Researcher: Which surface of the target does the binder cover? The target is a PhoU domain-containing protein from Chloroflexota, possibly just one domain of it, and the binder is a nanobody.

Target sequence: MSEIALLRQQIEFELVAMRRGLTGLASGRARHDFIHASMSRIGTCQDHLAHHLGDNTATMMVCQIYIDTMEQVLPQE

Starting nanobody: QVQLQESGGGLVQAGGSLRLSCAASGRTSSIETMGWFRQAPGTEREFVAAIRVDNGRTYYADSVKGRFTISIDKAKNTVYLQMNSLKPEDTAVYYCAALQFLSDGSGVLYWGQGTQVTVSS

Predicted starting complex, target first:
């Protein structure tokens, strides 16, 4: 699996975790810290993607993963 | 090879509306996400909106959310950007972009030629 494929997988993982955490955590410091840490890790992955592919390509890839993960109406389409 | 052809730019007064179009041709079967970027003089290109080709789900930059709408006509391989409540700050060259995935999980972003949008006060 290429480094780019691994970075995309990590971003997807963080977004899935964030989606689940937003529904499972009460509001407060723990929720804020969790979201902040997840967003920071996504940003790091996006920077690495941009290093390989350029900023705009990396942005589009992250947008696609976000759409697929956060905007998905489960279970089907 | 994917070719993108934009149209619909122009001059409009603040508060007005414009609709941009982007027709995709060539090897479009591997294009899963299309979108729009814009670039004002002296700045870097910035993301505006994206749409998933197969299900029509969208994502918008905060600066345009609620004012701009991206849509797709899959039969024509054409993406649209409806821009309402335009502000002078929206003045830029608007670029259509298409993300092609490669078999190794990498990607290539194809660009249109750009279309100028000018919003006067």
């Amino acid at each position: 699996m290429s480094e780019i494929a691994l970075l995309r997988q990590q971003i997807e993982f963080e977004l899935v975790a964030m989606r689940r955490g937003l529904t499972g955590l009460a509001s407060g410091r723990a929720r804020h810290d969790f979201i902040h840490a997840s967003m920071s890790r996504i940003g790091t992955c996006q920077d690495h993607l941009a290093h390989h592919l350029g900023d705009n390509t990396a942005t589009m890839m992250v947008c696609q993963i976000y759409i697929d993960t956060m905007e998905q109406v489960l279970p089907q389409e | 090879q994917v070719q993108l052809q934009e149209s619909g730019g122009g001059l409009v007064q603040a508060g007005g509306s414009l609709r941009l179009s982007c027709a995709a041709s060539g090897r479009t079967s591997s294009i899963e996400t299309m979108g729009w970027f814009r670039q004002a003089p002296g700045t870097e290109r910035e993301f505006v909106a994206a749409i998933r080709v197969d299900n029509g789900r969208t994502y918008y930059a905060d600066s345009v959310k609620g004012r701009f709408t991206i849509s797709i006509d899959k039969a024509k391989n054409t993406v649209y950007l409806q821009m309402n409540s335009l502000k002078p700050e929206d003045t830029a060259v608007y670029y259509c972009a298409a993300l092609q995935f490669l078999s190794d999980g990498s990607g290539v972003l194809y660009w249109g030629q750009g279309t100028q949008v000018t919003v006067s006060s």

Modeller: It covers a mostly helical face running from target L53 to Q72, plus an N-terminal patch around S2, I4 and R8. The nanobody's CDR3 reaches that patch and target M60 and M61, CDR2 lies over target C63 to E71, and CDR1 meets target Q64. Framework residues F37, F47 and W111 also touch the helical face. Numbering is sequential along each chain, with no antibody scheme. Every structure, and every gain, loss or tie, is a computational estimate rather than a measurement. Each candidate is compared with the parent, the best design so far.

Researcher: Any binding penalty from R57G?

Modeller: None; the prediction is a bonus. In CDR2, R57 lies against target E71 and hydrogen-bonds to its backbone, whereas glycine only grazes target I67. Lost contacts don't explain a gain, though glycine may let the loop settle more comfortably. This candidate becomes the parent.

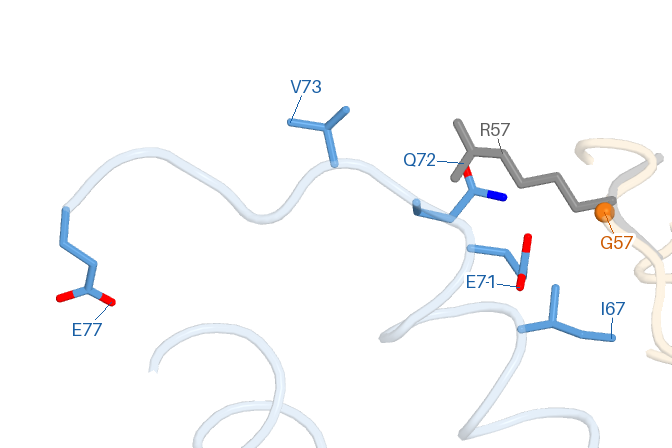
R57G near target I67 and E71, with the old side chain gray, the new one orange and target residues blue. These views use one predicted model apiece and draw its polar contacts as dashes; the text goes by what most predictions agree on, which may be fewer bonds.

Researcher: Suppose I say L109Y would impair recognition of the target. True?

Modeller: True, predicted recognition is severely impaired. L109 in CDR3 packs against target N56, T57 and M60, and with tyrosine there is no reliable bound structure. The ring may be too bulky for that spot.

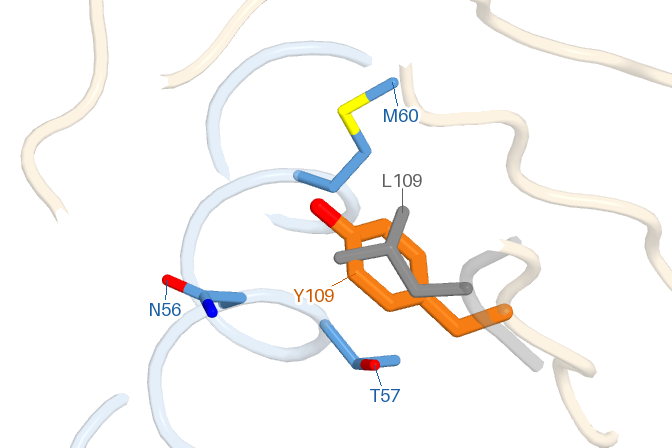
L109Y beside target N56, T57 and M60.

Researcher: What's the binding outcome of T33R?

Modeller: A large predicted reduction. T33 in CDR1 touches target Q64 and hydrogen-bonds to it. The arginine candidate cannot be placed with confidence, perhaps because a long, charged side chain doesn't fit where a short one sits.

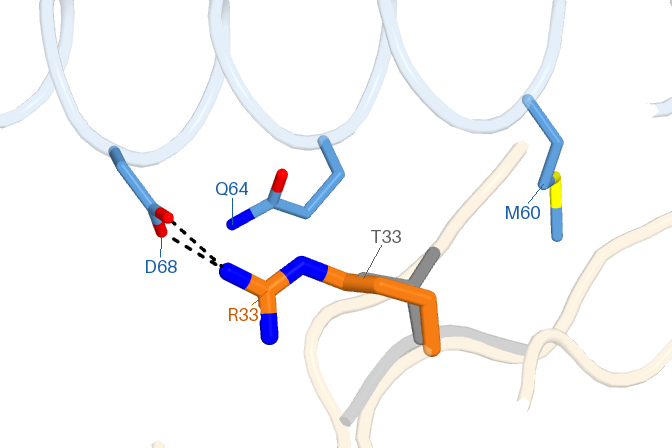
T33R with target M60, Q64 and D68.

Researcher: Is S106R something I'd regret ordering, binding-wise?

Modeller: Probably; predicted binding gets worse. Serine and arginine both rest on target I4 from CDR3, but binder D104 loses its backbone hydrogen bond to target S2. A large cation may sit poorly beside a hydrophobic residue and shift the loop.

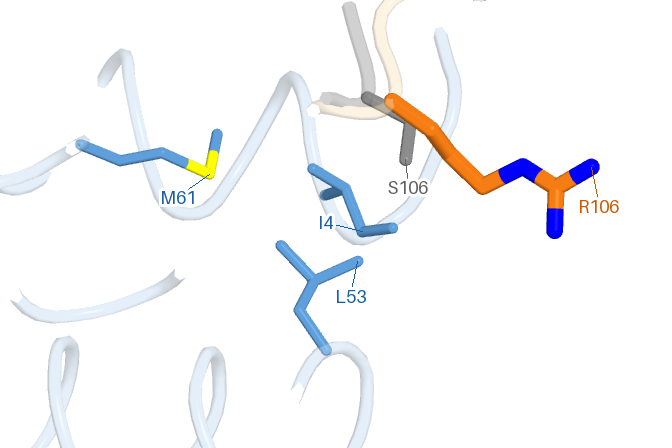
S106R near target I4, L53 and M61.

Researcher: Is the candidate with Y59E and D104S worse at binding than the parent?

Modeller: Yes, it is predicted to be far worse. Binder position 59, in CDR2, still meets target C63, Y66 and I67, and position 104 keeps its backbone bond to target S2. Putting a carboxylate on that largely hydrophobic patch is a plausible cause, but the two substitutions aren't separated.

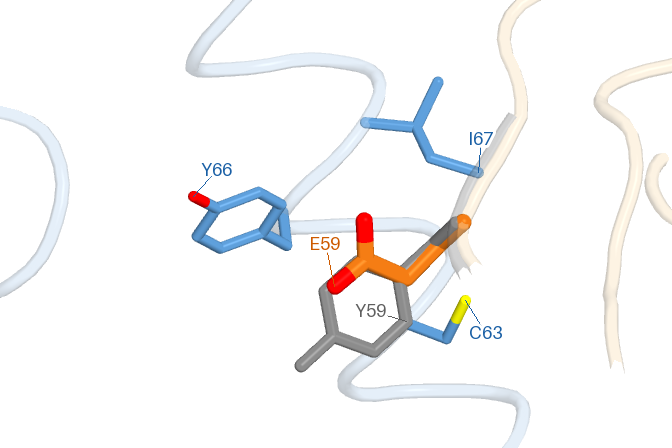
Y59E against target C63, Y66 and I67.

Researcher: Does pairing G57M with G105V carry a binding penalty?

Modeller: Yes, a predicted penalty. Methionine reaches target E71, where glycine only brushed target I67. In CDR3, valine touches target S2 and A5 but lacks glycine's backbone hydrogen bond to target R8, and binder D104 loses its bond to target S2. The new packing may not repay those bonds, though either substitution could be responsible.

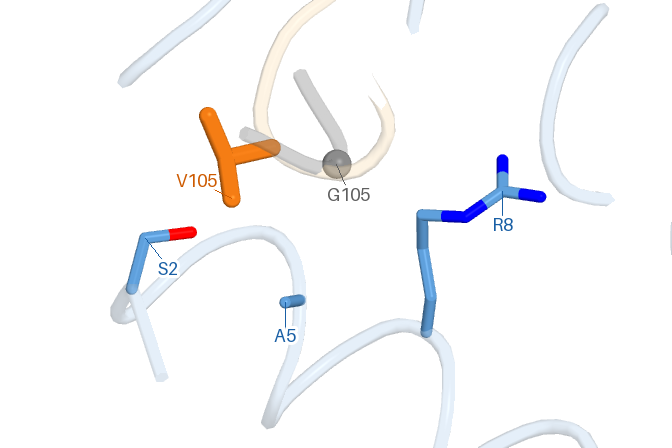
G105V with target S2, A5 and R8.

Researcher: G107Y would impair recognition. True?

Modeller: Not true; modelled recognition stays steady. G107 in CDR3 skims target L53, T57 and M61, while tyrosine packs on target R8 and M61, and binder T33 gains contact with target M60. However, binder F101 loses target R8, and the backbone bonds from binder D104 and G105 disappear. Gains and losses seem to cancel, and the parent stays.

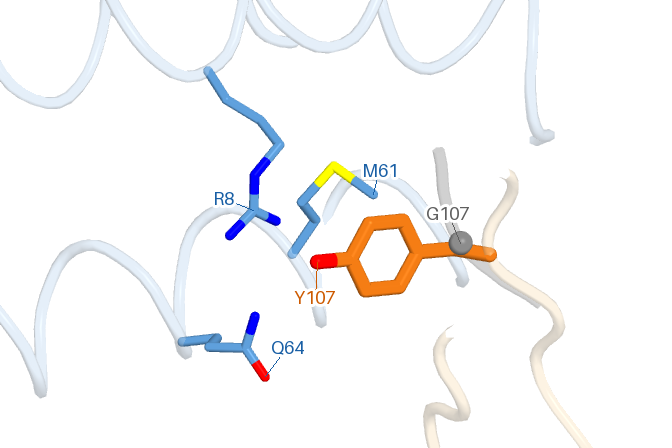
G107Y near target R8, M61 and Q64.

Researcher: What does S106G do to binding?

Modeller: No meaningful shift is predicted. Serine's packing on target I4 gives way to faint contact with target I4 and M61, so that side chain apparently contributes little.

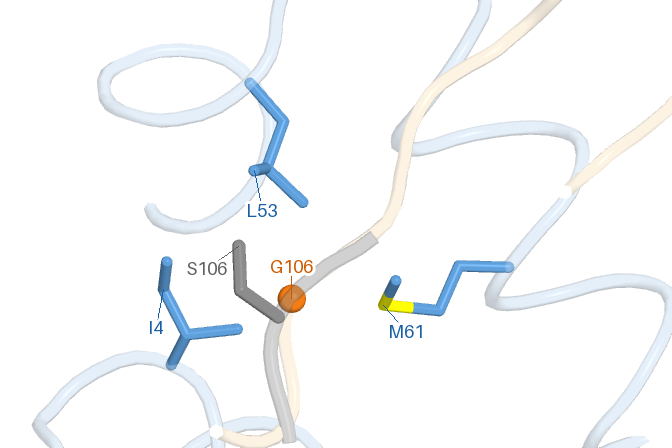
S106G beside target I4, L53 and M61.

Researcher: Would I regret ordering R52S together with L109Q?

Modeller: Not really; expected binding is about unchanged. Serine in CDR2 gives up arginine's packing on target Q64 and salt bridge to target D68. Glutamine keeps leucine's contacts with target T57 and M60, but not N56. Binder E32 and T33 lose their hydrogen bonds to target Q64, while T33 picks up target M60 and binder N55 bonds to target D68, which may compensate. The pair is not carried forward.

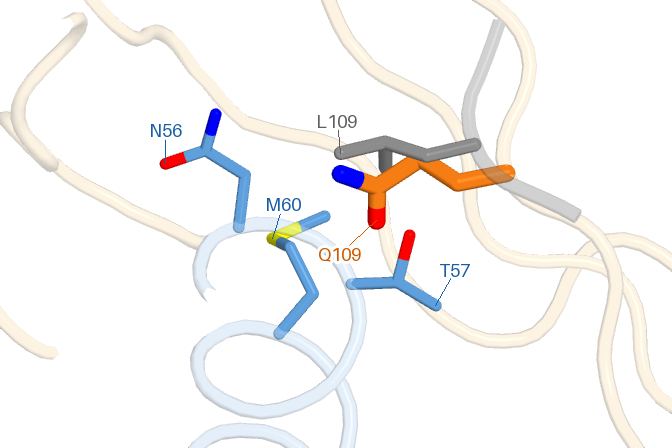
L109Q with target N56, T57 and M60.

Researcher: Is the L109F candidate a worse binder than the parent?

Modeller: Yes, much worse in the prediction. Leucine's fit against target N56, T57 and M60 is replaced by no dependable complex at all. Phenylalanine lacks tyrosine's hydroxyl and fares similarly, which points to the ring as the difficulty.

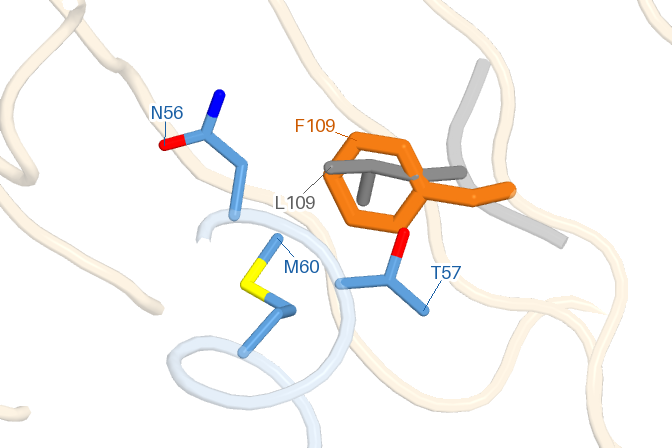
L109F near target N56, T57 and M60.

Researcher: Any cost to binding from F101Y?

Modeller: None; it's a predicted gain. In the parent, F101 in CDR3 packs only on target R8. Tyrosine keeps that contact, adds target M61 and Q64, and hydrogen-bonds to Q64. Binder E32 and T33 lose their bonds to that glutamine, and binder R52 no longer lies against it. A ring that both packs and bonds seems to suit this partly polar site. This is the new parent.

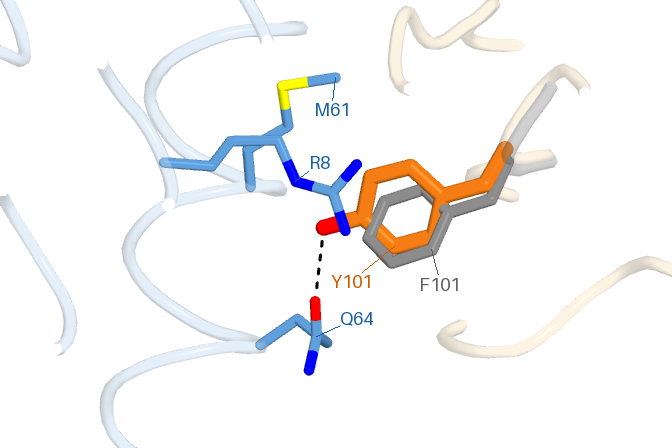
F101Y against target R8, M61 and Q64.

Researcher: Say I claim D104Y would impair recognition. Is that true?

Modeller: No, computed recognition holds steady. Both residues bond to target S2 through the backbone, which may be why the side chain matters little. Binder E32, T33 and R52 regain their interactions with target Q64, without a net benefit, so the parent is kept.

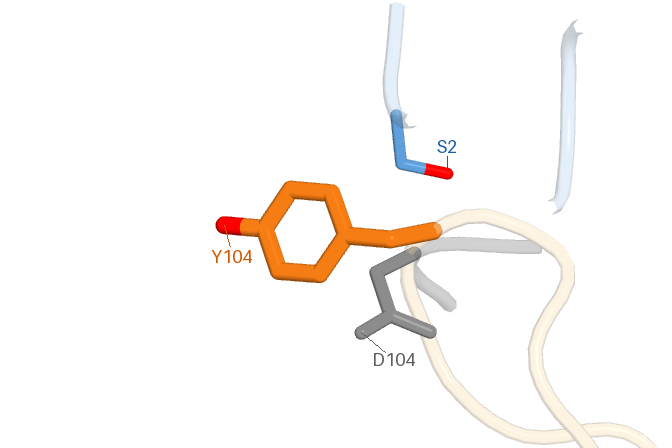
D104Y next to target S2.

Researcher: What's the binding outcome of G105S?

Modeller: No meaningful predicted shift. Serine preserves the backbone bond to target R8 and adds contact with target A5. Binder E32, T33 and R52 again recover target Q64, while binder Y101 loses target M61. A small side chain appears tolerable here, but it isn't retained.

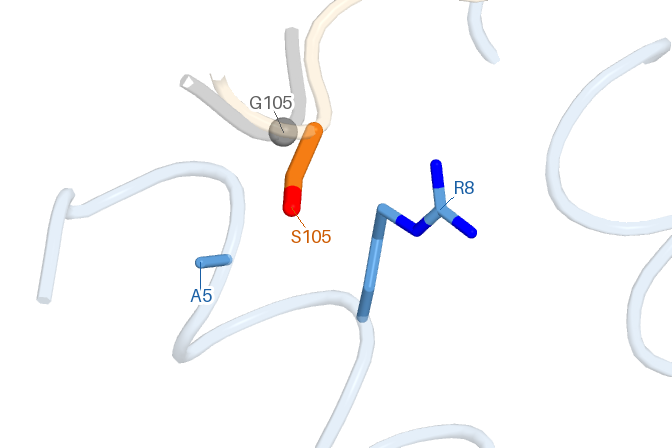
G105S beside target A5 and R8.

Researcher: Is L109P an order I'd regret?

Modeller: Probably; predicted binding falls sharply, and no trustworthy bound arrangement emerges. Proline restricts the backbone and has no amide hydrogen, so it may distort the stretch that presents leucine to target N56, T57 and M60.

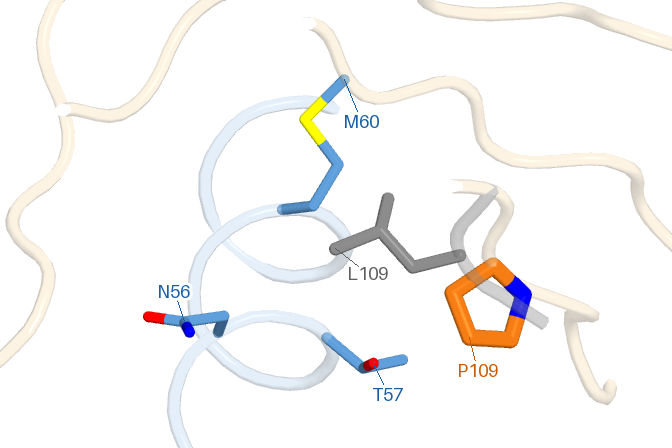
L109P with target N56, T57 and M60.

Researcher: Does the candidate with D54S and Q100V bind worse than the parent?

Modeller: No, it is predicted to bind better. Neither position, in CDR2 and CDR3 respectively, holds a steady target contact before or after. Elsewhere, binder R52 regains target Q64 and binder N55 hydrogen-bonds to target D68, while binder T33 stops packing on Q64. The effect may come through loop shape, or through removing a negative charge from the loop facing D68, but neither substitution can be credited alone. Both go into the parent.

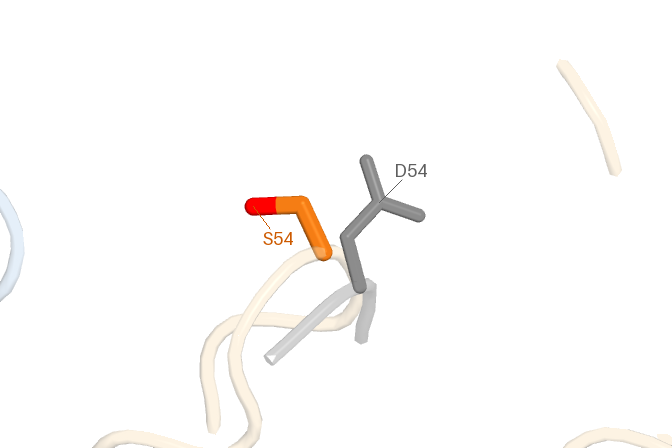
D54S, with no target residue close enough to be drawn.

Researcher: Any binding penalty from G107Q?

Modeller: Yes, the prediction shows a penalty. Glycine lightly touches target L53, T57 and M61. Glutamine hydrogen-bonds to target R8, and binder T33 re-engages target Q64. But binder Y101 loses target R8 and M61, and binder N55 loses target D68. The new side chain seems to compete with Y101.

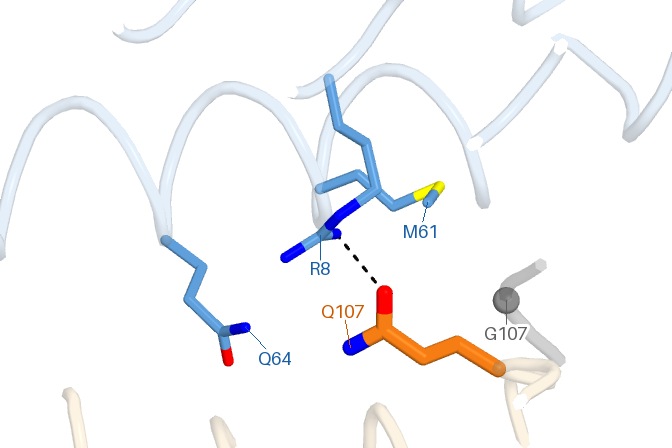
G107Q near target R8, M61 and Q64.

Researcher: G107N would impair recognition. True or not?

Modeller: True, modelled recognition is impaired. Asparagine only brushes target R8 and M61, yet binder Y101 loses its packing on both and its bond to target Q64, which binder E32 and T33 take up. Tyrosine at 107 also displaced its neighbor from R8, in an earlier parent, but may have packed well enough to break even.

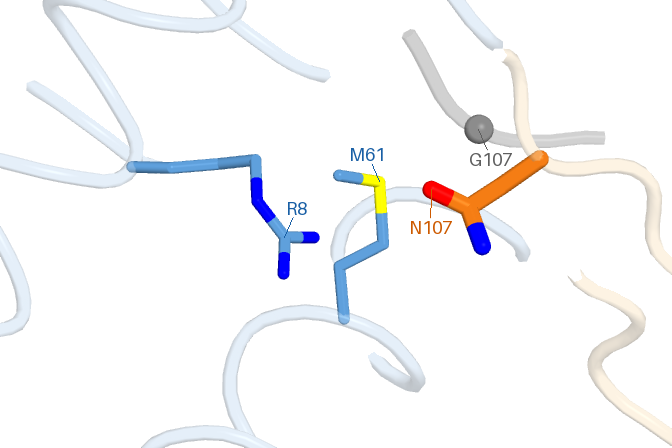
G107N beside target R8 and M61.

Researcher: What happens to binding with L109W?

Modeller: A steep predicted reduction. The candidate has no confidently modelled binding mode to replace leucine's contacts with target N56, T57 and M60. Tryptophan is the largest aromatic residue, so this is consistent with limited room.

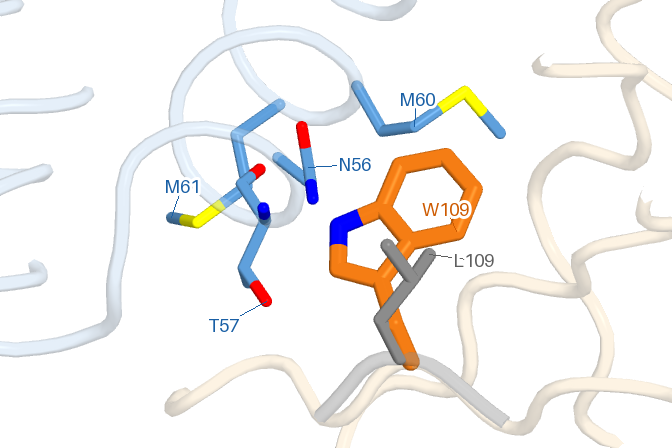
L109W laid onto the earlier design's pose, with target N56, T57, M60 and M61.

Researcher: Would I regret ordering L109Y on the current parent?

Modeller: Probably; expected binding is far worse. Leucine still sits on target N56, T57 and M60 in this parent, and tyrosine again leaves the complex uncertain. The substitutions gained since evidently don't make room for a ring.

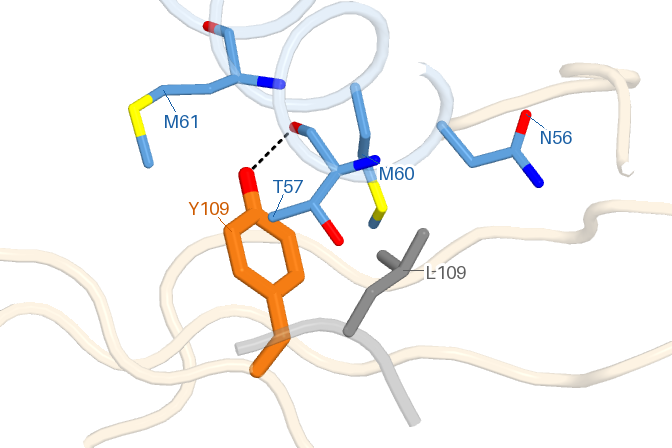
L109Y near target N56, T57, M60 and M61.

Researcher: Which design comes out best overall?

Modeller: The one carrying D54S, R57G, Q100V and F101Y. It is predicted to bind far better than the starting nanobody, with a confidently modelled interface.

Final sequence: QVQLQESGGGLVQAGGSLRLSCAASGRTSSIETMGWFRQAPGTEREFVAAIRVSNGGTYYADSVKGRFTISIDKAKNTVYLQMNSLKPEDTAVYYCAALVYLSDGSGVLYWGQGTQVTVSS

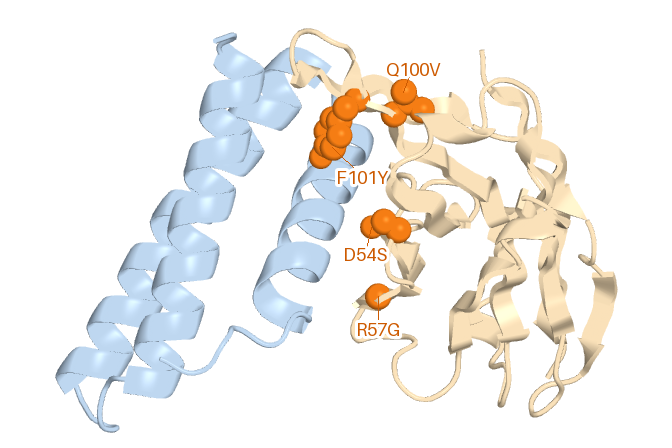
The whole final complex, with the target pale blue, the binder pale orange and side chains that differ from the start as orange spheres.

Researcher: So what does this target want from a binder?

Modeller: The predictions favor close packing around target M60, supplied by binder T33, F37, L99 and L109. Framework F47 and W111 extend that surface, though neither was varied. Leucine suits binder position 109, and flexible glutamine is tolerated alongside R52S. Aromatic rings and proline there are strongly disfavored, as is arginine at 33.

Tyrosine is favored at binder position 101, where it spans target R8, M61 and Q64 and adds a hydrogen bond. Glycine at 107 leaves it room, whereas glutamine and asparagine are best avoided. Binder positions 104 and 105 reach target S2 and R8 through the backbone and accept some variation, while 106 does better with a small residue than with arginine.

In CDR2, the predictions favor glycine over arginine at 57. They also support keeping tyrosine at 59 against target C63, Y66 and I67, although glutamate there is only seen in a pair. Binder R52 and N55 provide polar partners for target D68, but the salt bridge appears dispensable in at least one combination. S54 and V100 are favored together without steadily touching the target. Throughout, an added contact deserves to be weighed against what it displaces from its neighbors.